The starting design was a 121-residue nanobody (VHH) modelled against a virulence-associated protein from Xenorhabdus, or possibly one domain of it.

Target sequence: MTKRMPPHPECYISEEMVHLNMSLKELAQAMDVSPSTIWQLVEGRVAVTPAMAVRLSIALGSTAEMWLRLQEAYTAAIEK

Starting design: QVQLQESGGGLVQPGGSLRLSCAASGRTDNIKSMSWFRQAPGKEREFVAVAYVRLRDTFYADSVQGRFTVSRDDAKNTVYLQMNSLKPEDTAVYYCAIKLEGSPGPEYAYWGQGTQVTVSA

Backbone model:
Amino acid sequence: MTKRMPPHPECYISEEMVHLNMSLKELAQAMDVSPSTIWQLVEGRVAVTPAMAVRLSIALGSTAEMWLRLQEAYTAAIEK
Amino acid sequence: QVQLQESGGGLVQPGGSLRLSCAASGRTDNIKSMSWFRQAPGKEREFVAVAYVRLRDTFYADSVQGRFTVSRDDAKNTVYLQMNSLKPEDTAVYYCAIKLEGSPGPEYAYWGQGTQVTVSA
């Protein structure tokens, strides 16, 4: 039986960006980070840290806790 | 399954131009992004450019910003990389890669076999 992997938090970030019609540069400005940082997030290359979760919640909505929970679920799945 | 076919590589002098193509075929209905990477001899593979399908956005590595342009032809499921003002340091094998919607982590679902670009005087 194949276990289903939880989506990387970047999947939810990307989906919200499409929903809000946000570009990488626009999200970078809203989060006060570089466009390269947003590229890394969207590509799943970096984990969502507590500081980044706060910035995501301000820019995209939801809560910092929700963003961190998504990251924790993914991290727990890959460590098995 | 998705198959990727790269073309357009070659030998060019510094300051010249090349246009790379990467055609995707098969099950292409959930592509998130089509990216270009490159790997020079003895170096790690590095990101060059990406075109996002649903976001309708592009992003470039600093080293190529202003010189390279990535674009997509949605009807053909083809991504292009227009490379202008080429420099010897752009010499590498260029790879096309696809990330699918909802895919876990940083890995790309499909890679092309690569096309050689050589820039020399």

Residues were numbered sequentially along each chain, not by an antibody scheme. The binder sat on a largely helical surface. In CDR2, Tyr52, Leu55 and Phe59 covered a hydrophobic patch that included target Met17, Val18, Leu24, Trp39 and Val42, helped by framework Phe47. Binder Lys32 and Arg54 formed salt bridges with target Glu10 and Glu15, respectively, and CDR3 reached target Glu43, Arg45 and Tyr74. All structures and outcomes were computed predictions, and none was confirmed by experiment. Each round started from the best design so far, termed the template.

## Round 1: position 99

Lysine 99 to glycine removed a CDR3 side chain that lay against target Glu43 and hydrogen-bonded to its backbone. Predicted affinity was maintained, and the template was kept. Gly99 made no steady contact, and hydrogen bonds to target Ser14 and Tyr74 lapsed, while binder Tyr52 settled against target Glu43. The lysine apparently contributed little on balance.

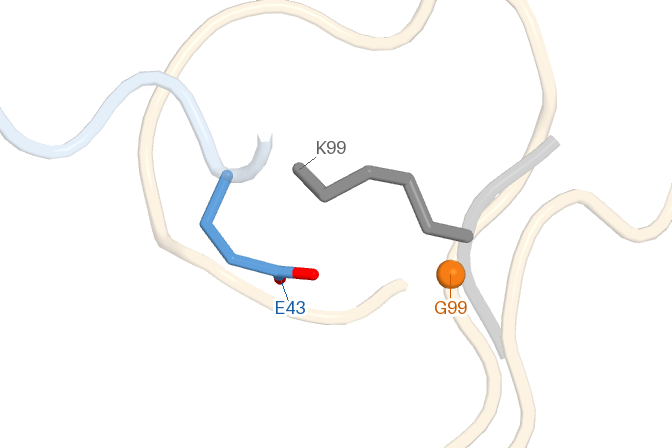
Lysine 99 to glycine beside target Glu43, with the old residue in gray, the new in orange and the target in blue. Each close-up shows one of several predicted models, with close polar atoms joined by dashes; only those that persist from model to model count as bonds in the text.

## Round 2: position 106

Proline 106 to glycine removed a CDR3 ring that rested on target Arg45. The variant was expected to bind as avidly as the template and was not adopted. Gly106 formed a backbone-to-backbone hydrogen bond with target Glu43, which may have offset the lost packing.

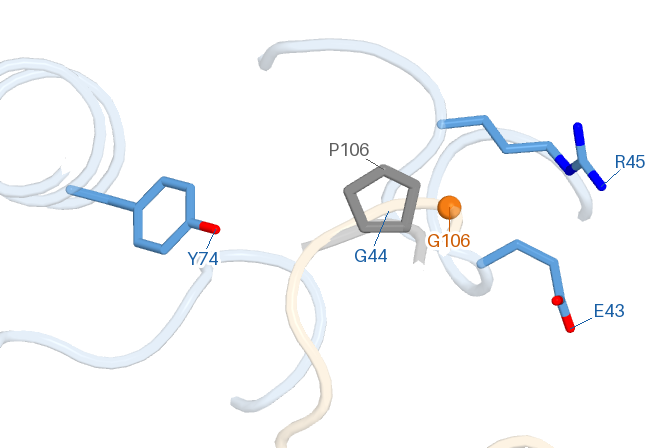
Proline 106 to glycine, with target Glu43, Gly44, Arg45 and Tyr74.

## Round 3: positions 32, 57 and 99

Lysine 32 to asparagine (CDR1) and aspartate 57 to phenylalanine (CDR2) accompanied lysine 99 to glycine. Lys32 had bonded to target Glu10, Ser14 and Val42, Asp57 had met target Ser23 and Leu24, and Lys99 target Glu43. Put simply, the binder was predicted to stick far less tightly. It could not be placed reliably, so new contacts were unknown. Since Gly99 alone had been tolerated, suspicion fell on the other substitutions.

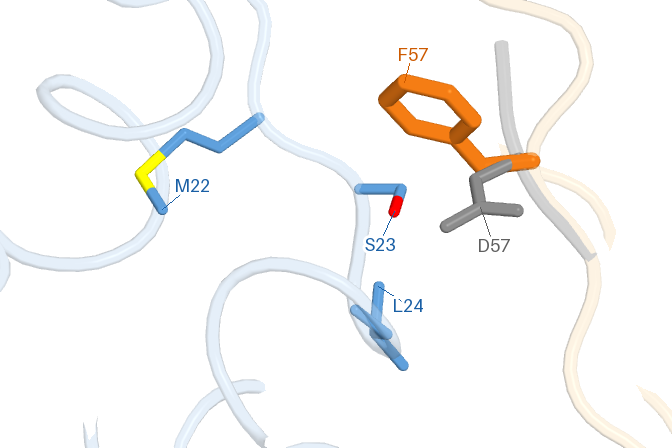
Aspartate 57 to phenylalanine, laid onto the template's pose, with target Met22, Ser23 and Leu24.

## Round 4: position 108

Tyrosine 108 to asparagine shortened a CDR3 residue hydrogen-bonded to target Glu43. Modelled recognition about equalled that of the template, which was retained. Asn108 had no steady partner, while binder Pro104 gained contact with target His8. The tyrosine's bond appeared dispensable.

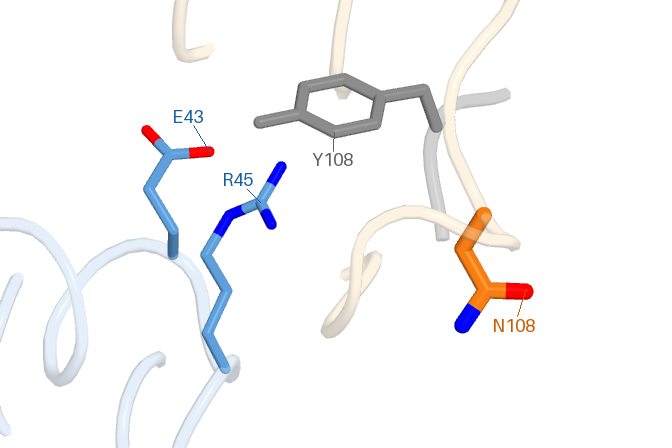
Tyrosine 108 to asparagine, with target Glu43 and Arg45.

## Round 5: position 59

Phenylalanine 59 to threonine replaced the CDR2 ring spanning target Leu24, Pro35, Ser36 and Trp39. Against the template, computed binding was far weaker. Thr59 only grazed target Leu24 and Trp39, probably being too small and polar to cover this hydrophobic surface.

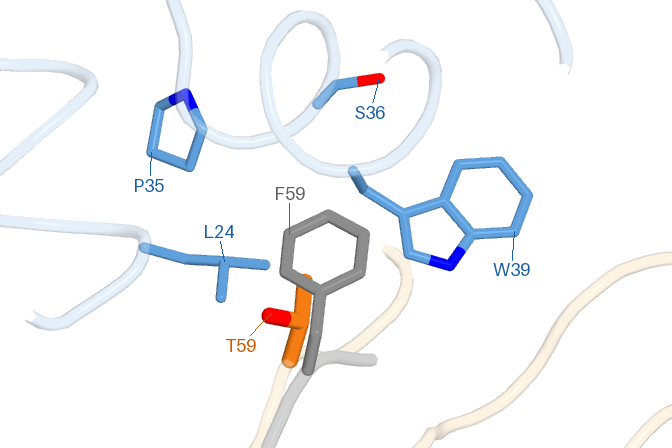
Phenylalanine 59 to threonine, with target Leu24, Pro35, Ser36 and Trp39.

## Round 6: positions 50, 54 and 59

CDR2 received valine 50 to leucine, arginine 54 to serine and phenylalanine 59 to tyrosine. Val50 had brushed target Trp39 and Glu43, Arg54 had engaged target Glu15 and Val18, and Phe59 had covered the patch around target Trp39. Predicted affinity worsened greatly. Tyr59 kept the ring's contacts, Leu50 pressed on target Trp39, and Ser54 retained target Val18 but lost the salt bridge. Either the missing charge or crowding at position 50 could have been responsible.

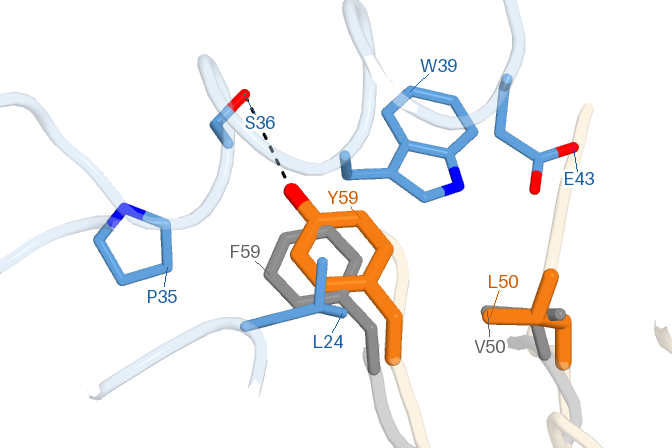
Phenylalanine 59 to tyrosine and valine 50 to leucine, with target Leu24, Pro35, Ser36, Trp39 and Glu43.

## Round 7: position 103

Serine 103 to glycine trimmed a CDR3 residue in marginal contact with target Glu10 and Cys11. The variant was expected to bind as avidly as the template and was set aside. Gly103 remained just as peripheral, suggesting that the hydroxyl had done little.

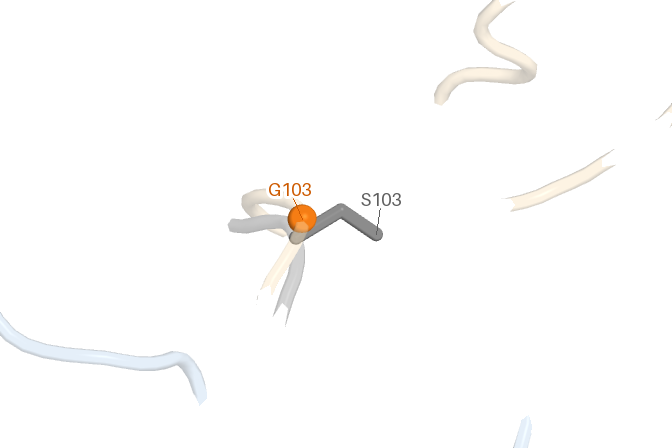
Serine 103 to glycine, with no target residue near enough to draw.

## Round 8: positions 52, 104 and 108

Tyrosine 52 to asparagine in CDR2 was combined with proline 104 to arginine and tyrosine 108 to asparagine in CDR3. Both tyrosines had hydrogen-bonded to target Glu43; Tyr52 had also covered target Leu24 and Val42, and Pro104 target Tyr74. The binder was predicted to stick much less tightly. Asn52 and Arg104 made only glancing contacts, while Asn108 bonded to target Arg45. Loss of the Tyr52 ring was a plausible cause, but was not tested alone.

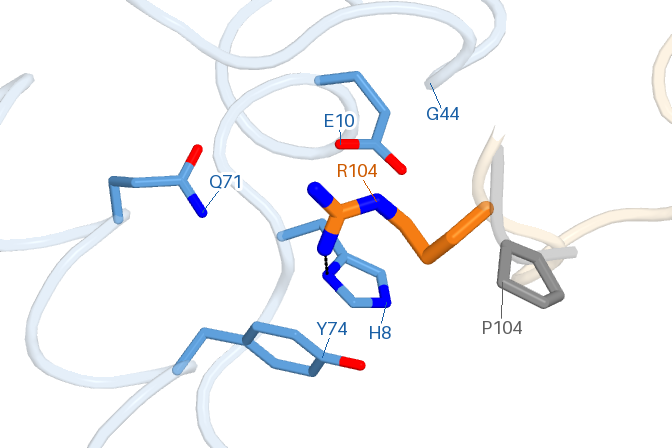
Proline 104 to arginine, with the old binder laid onto the new pose near target His8, Gly44 and Tyr74.

## Round 9: position 104

Proline 104 to tryptophan enlarged the CDR3 residue resting on target Tyr74. Modelled recognition matched that of the template, which stayed in place. Trp104 spread over target Met5, Pro7, His8, Cys11 and Tyr74, but binder Glu101 came close to target Glu15. Repulsion between these acids, and contacts lost nearby in the loop, may have cancelled any gain.

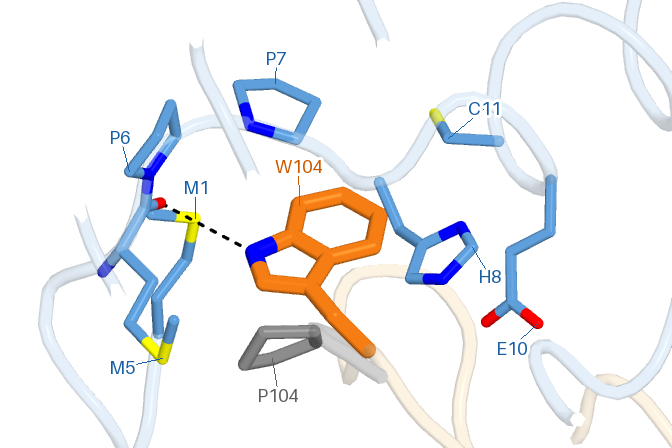
Proline 104 to tryptophan, with target residues including Met5, Pro7, His8 and Cys11.

## Round 10: position 102

Glycine 102 to isoleucine added bulk where CDR3 skimmed target Cys11. Computed binding was equivalent, leaving the template unchanged. Ile102 found no steady contact, so its hydrophobic surface presumably went unused.

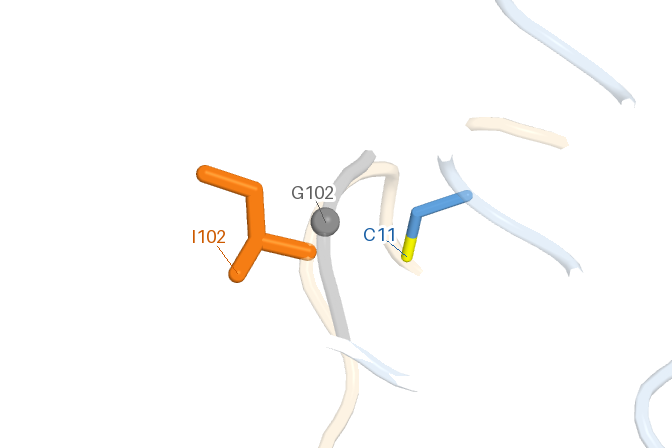
Glycine 102 to isoleucine, with target Cys11.

## Round 11: positions 59, 99 and 109

Phenylalanine 59 to tyrosine was joined by lysine 99 to arginine and alanine 109 to glycine in CDR3. Phe59 had covered the patch around target Trp39, Lys99 had met target Glu43, and Ala109 had lacked a steady partner. Predicted affinity improved, and this variant became the template.

Tyr59 preserved the aromatic contacts, and Gly109 stayed off the interface. Arg99 formed a salt bridge with target Glu10 and a hydrogen bond to the target Val42 backbone, while binder Lys32 lost its bonds to target Ser14 and Val42. Arginine's broad, charged head can engage several oxygens and may have suited this acidic site, although no substitution could be credited individually.

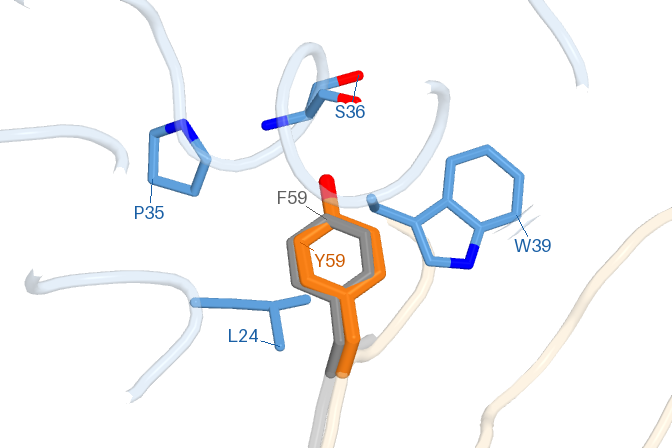
Phenylalanine 59 to tyrosine, with target Leu24, Pro35, Ser36 and Trp39.

## Round 12: position 59

Tyrosine 59 to leucine exchanged the ring over target Leu24, Pro35, Ser36 and Trp39 for an aliphatic group. The variant was expected to bind far less avidly than the template. Leu59 still met target Leu24 and Trp39 but missed Pro35 and Ser36. Hydrophobicity apparently did not suffice without the ring's reach.

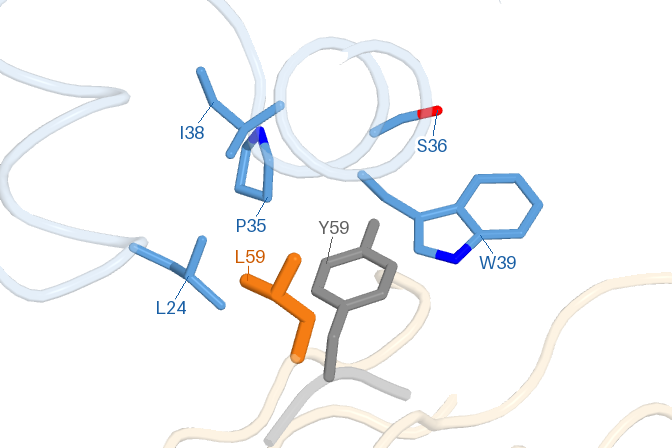
Tyrosine 59 to leucine, with target Leu24, Pro35, Ser36, Ile38 and Trp39.

## Round 13: position 57

Aspartate 57 to glutamine lengthened and neutralized a CDR2 residue that nestled against target Ser23 and Leu24 and bonded to the latter's backbone. In short, the binder was predicted to hold far less tightly. Gln57 bonded to the backbone of target Met22 and Leu24, but binder Tyr52 lost target Leu24, and binder Tyr59 lost target Ser36. The short carboxylate probably fitted this helix start better and let the neighbouring rings sit close.

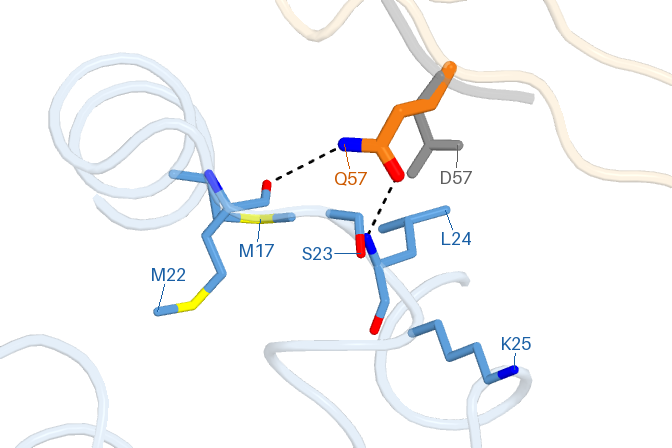
Aspartate 57 to glutamine, with target Met17, Met22, Ser23, Leu24 and Lys25.

## Round 14: positions 52, 57 and 106

This round combined tyrosine 52 to glutamine, aspartate 57 to glutamate and proline 106 to glutamine. Tyr52 had contacted target Leu24, Val42 and Glu43, Asp57 target Ser23 and Leu24, and Pro106 target His8 and Gly44. Modelled recognition was far poorer than in the template. No dependable pose emerged to explain this, though earlier losses had also involved positions 52 and 57.

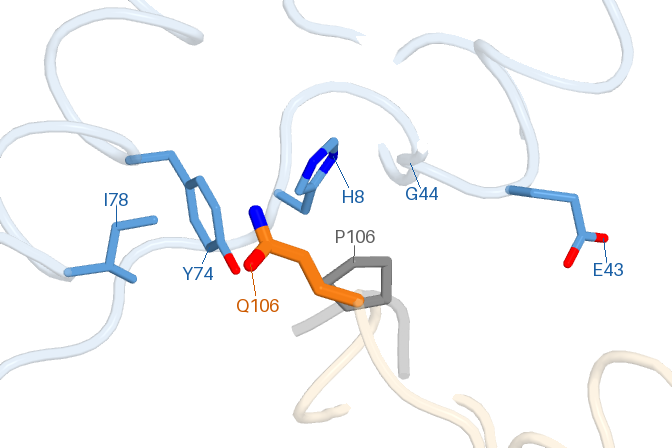
Proline 106 to glutamine, laid onto the template's pose, near target His8, Glu43, Gly44 and Tyr74.

## Round 15: position 105

Glycine 105 to glutamate added a side chain where CDR3 lightly touched target Tyr74. Computed binding was stronger than for the template, and the substitution was carried forward. Glu105 lay against target Met5 without forming a salt bridge, so the gain may have come from added packing or a less flexible loop.

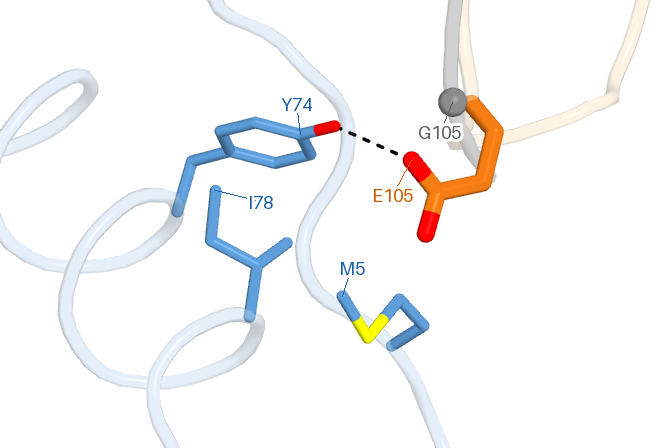
Glycine 105 to glutamate, with target Met5, Tyr74 and Ile78.

## Round 16: positions 50, 55 and 59

CDR2 received valine 50 to isoleucine, leucine 55 to glycine and tyrosine 59 to tryptophan. Val50 had bordered target Trp39 and Glu43, Leu55 had covered target Met17 and Val18, and Tyr59 the patch around target Trp39. Predicted affinity fell sharply, and the binder's placement was uncertain. Crowding around target Trp39 and loss of the leucine were both possible causes.

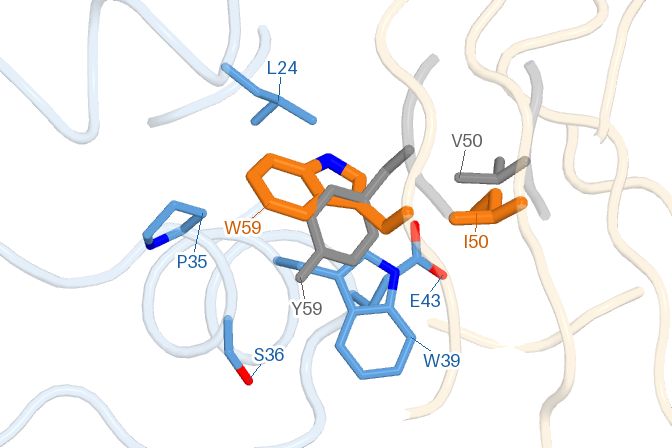
Tyrosine 59 to tryptophan and valine 50 to isoleucine, laid onto the template's pose, near target Leu24, Pro35, Trp39 and Glu43.

## Round 17: position 50

Valine 50 to arginine placed a long, charged side chain where CDR2 had scarcely met target Trp39 and Glu43. The variant was expected to bind far less avidly than the template. Arg50 contacted both and formed a salt bridge with the glutamate, but binder Phe47, Leu55 and Tyr59 lost target Trp39, Val18 and Leu24, respectively. Its bulk probably pried the hydrophobic interface apart.

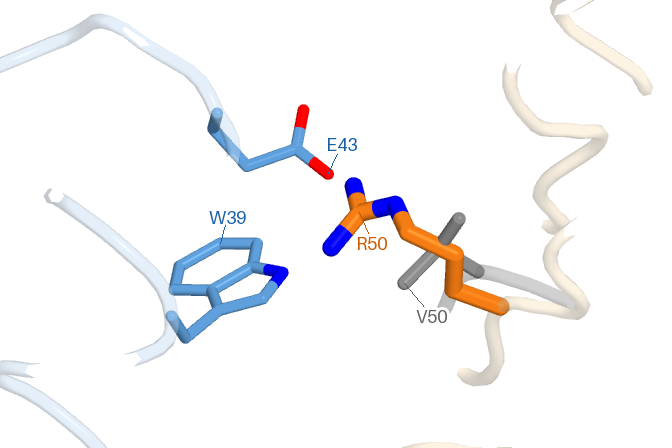
Valine 50 to arginine, with target Trp39 and Glu43.

## Round 18: position 99

Arginine 99 to histidine replaced the CDR3 residue that now bridged target Glu10 and Glu43 and bonded to the target Val42 backbone. The binder was predicted to stick much less tightly. His99 touched and hydrogen-bonded to target Glu43 but made neither salt bridge, and the loop lost contacts with target His8 and Gly44. Shorter and mostly neutral, histidine seemed unable to span the glutamates.

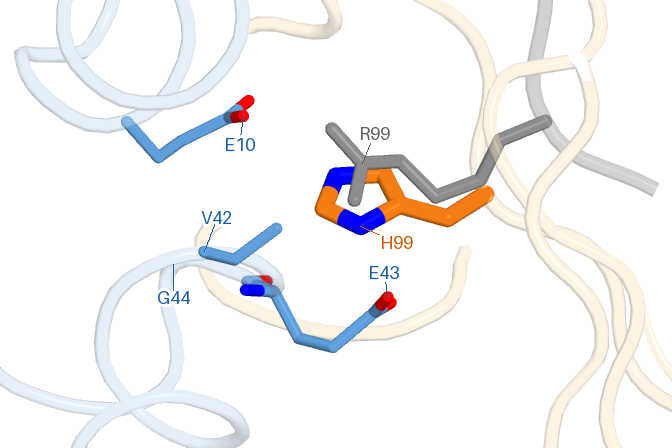
Arginine 99 to histidine, with target Glu10, Val42, Glu43 and Gly44.

## The resulting design

The best design arose in round 15 and carried phenylalanine 59 to tyrosine, lysine 99 to arginine, glycine 105 to glutamate and alanine 109 to glycine. Its predicted binding was far better than that of the starting design, and its interface was modelled with confidence.

Final sequence: QVQLQESGGGLVQPGGSLRLSCAASGRTDNIKSMSWFRQAPGKEREFVAVAYVRLRDTYYADSVQGRFTVSRDDAKNTVYLQMNSLKPEDTAVYYCAIRLEGSPEPEYGYWGQGTQVTVSA

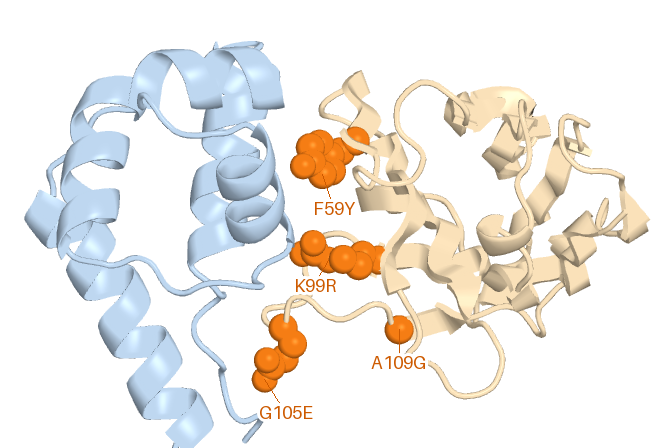
The final complex, with the target in pale blue, the binder in pale orange and side chains differing from the start as orange spheres.

The predictions favored a closely fitted CDR2: phenylalanine or tyrosine at 59 over target Leu24, Pro35 and Trp39, a short aspartate at 57 against the target Leu24 backbone, and a compact valine at 50. They also supported keeping binder Lys32, Tyr52, Arg54 and Leu55, although these were changed only in combinations. In CDR3, they favored arginine at 99 between target Glu10 and Glu43, and glutamate at 105 beside target Met5. Single substitutions at binder positions 102, 103, 104, 106 and 108 made little difference.

The predictions disfavored removing the ring at 59, enlarging 50 or 57, and exchanging Arg99 for histidine. An added hydrogen bond or salt bridge did not appear to compensate for disturbed packing around CDR2.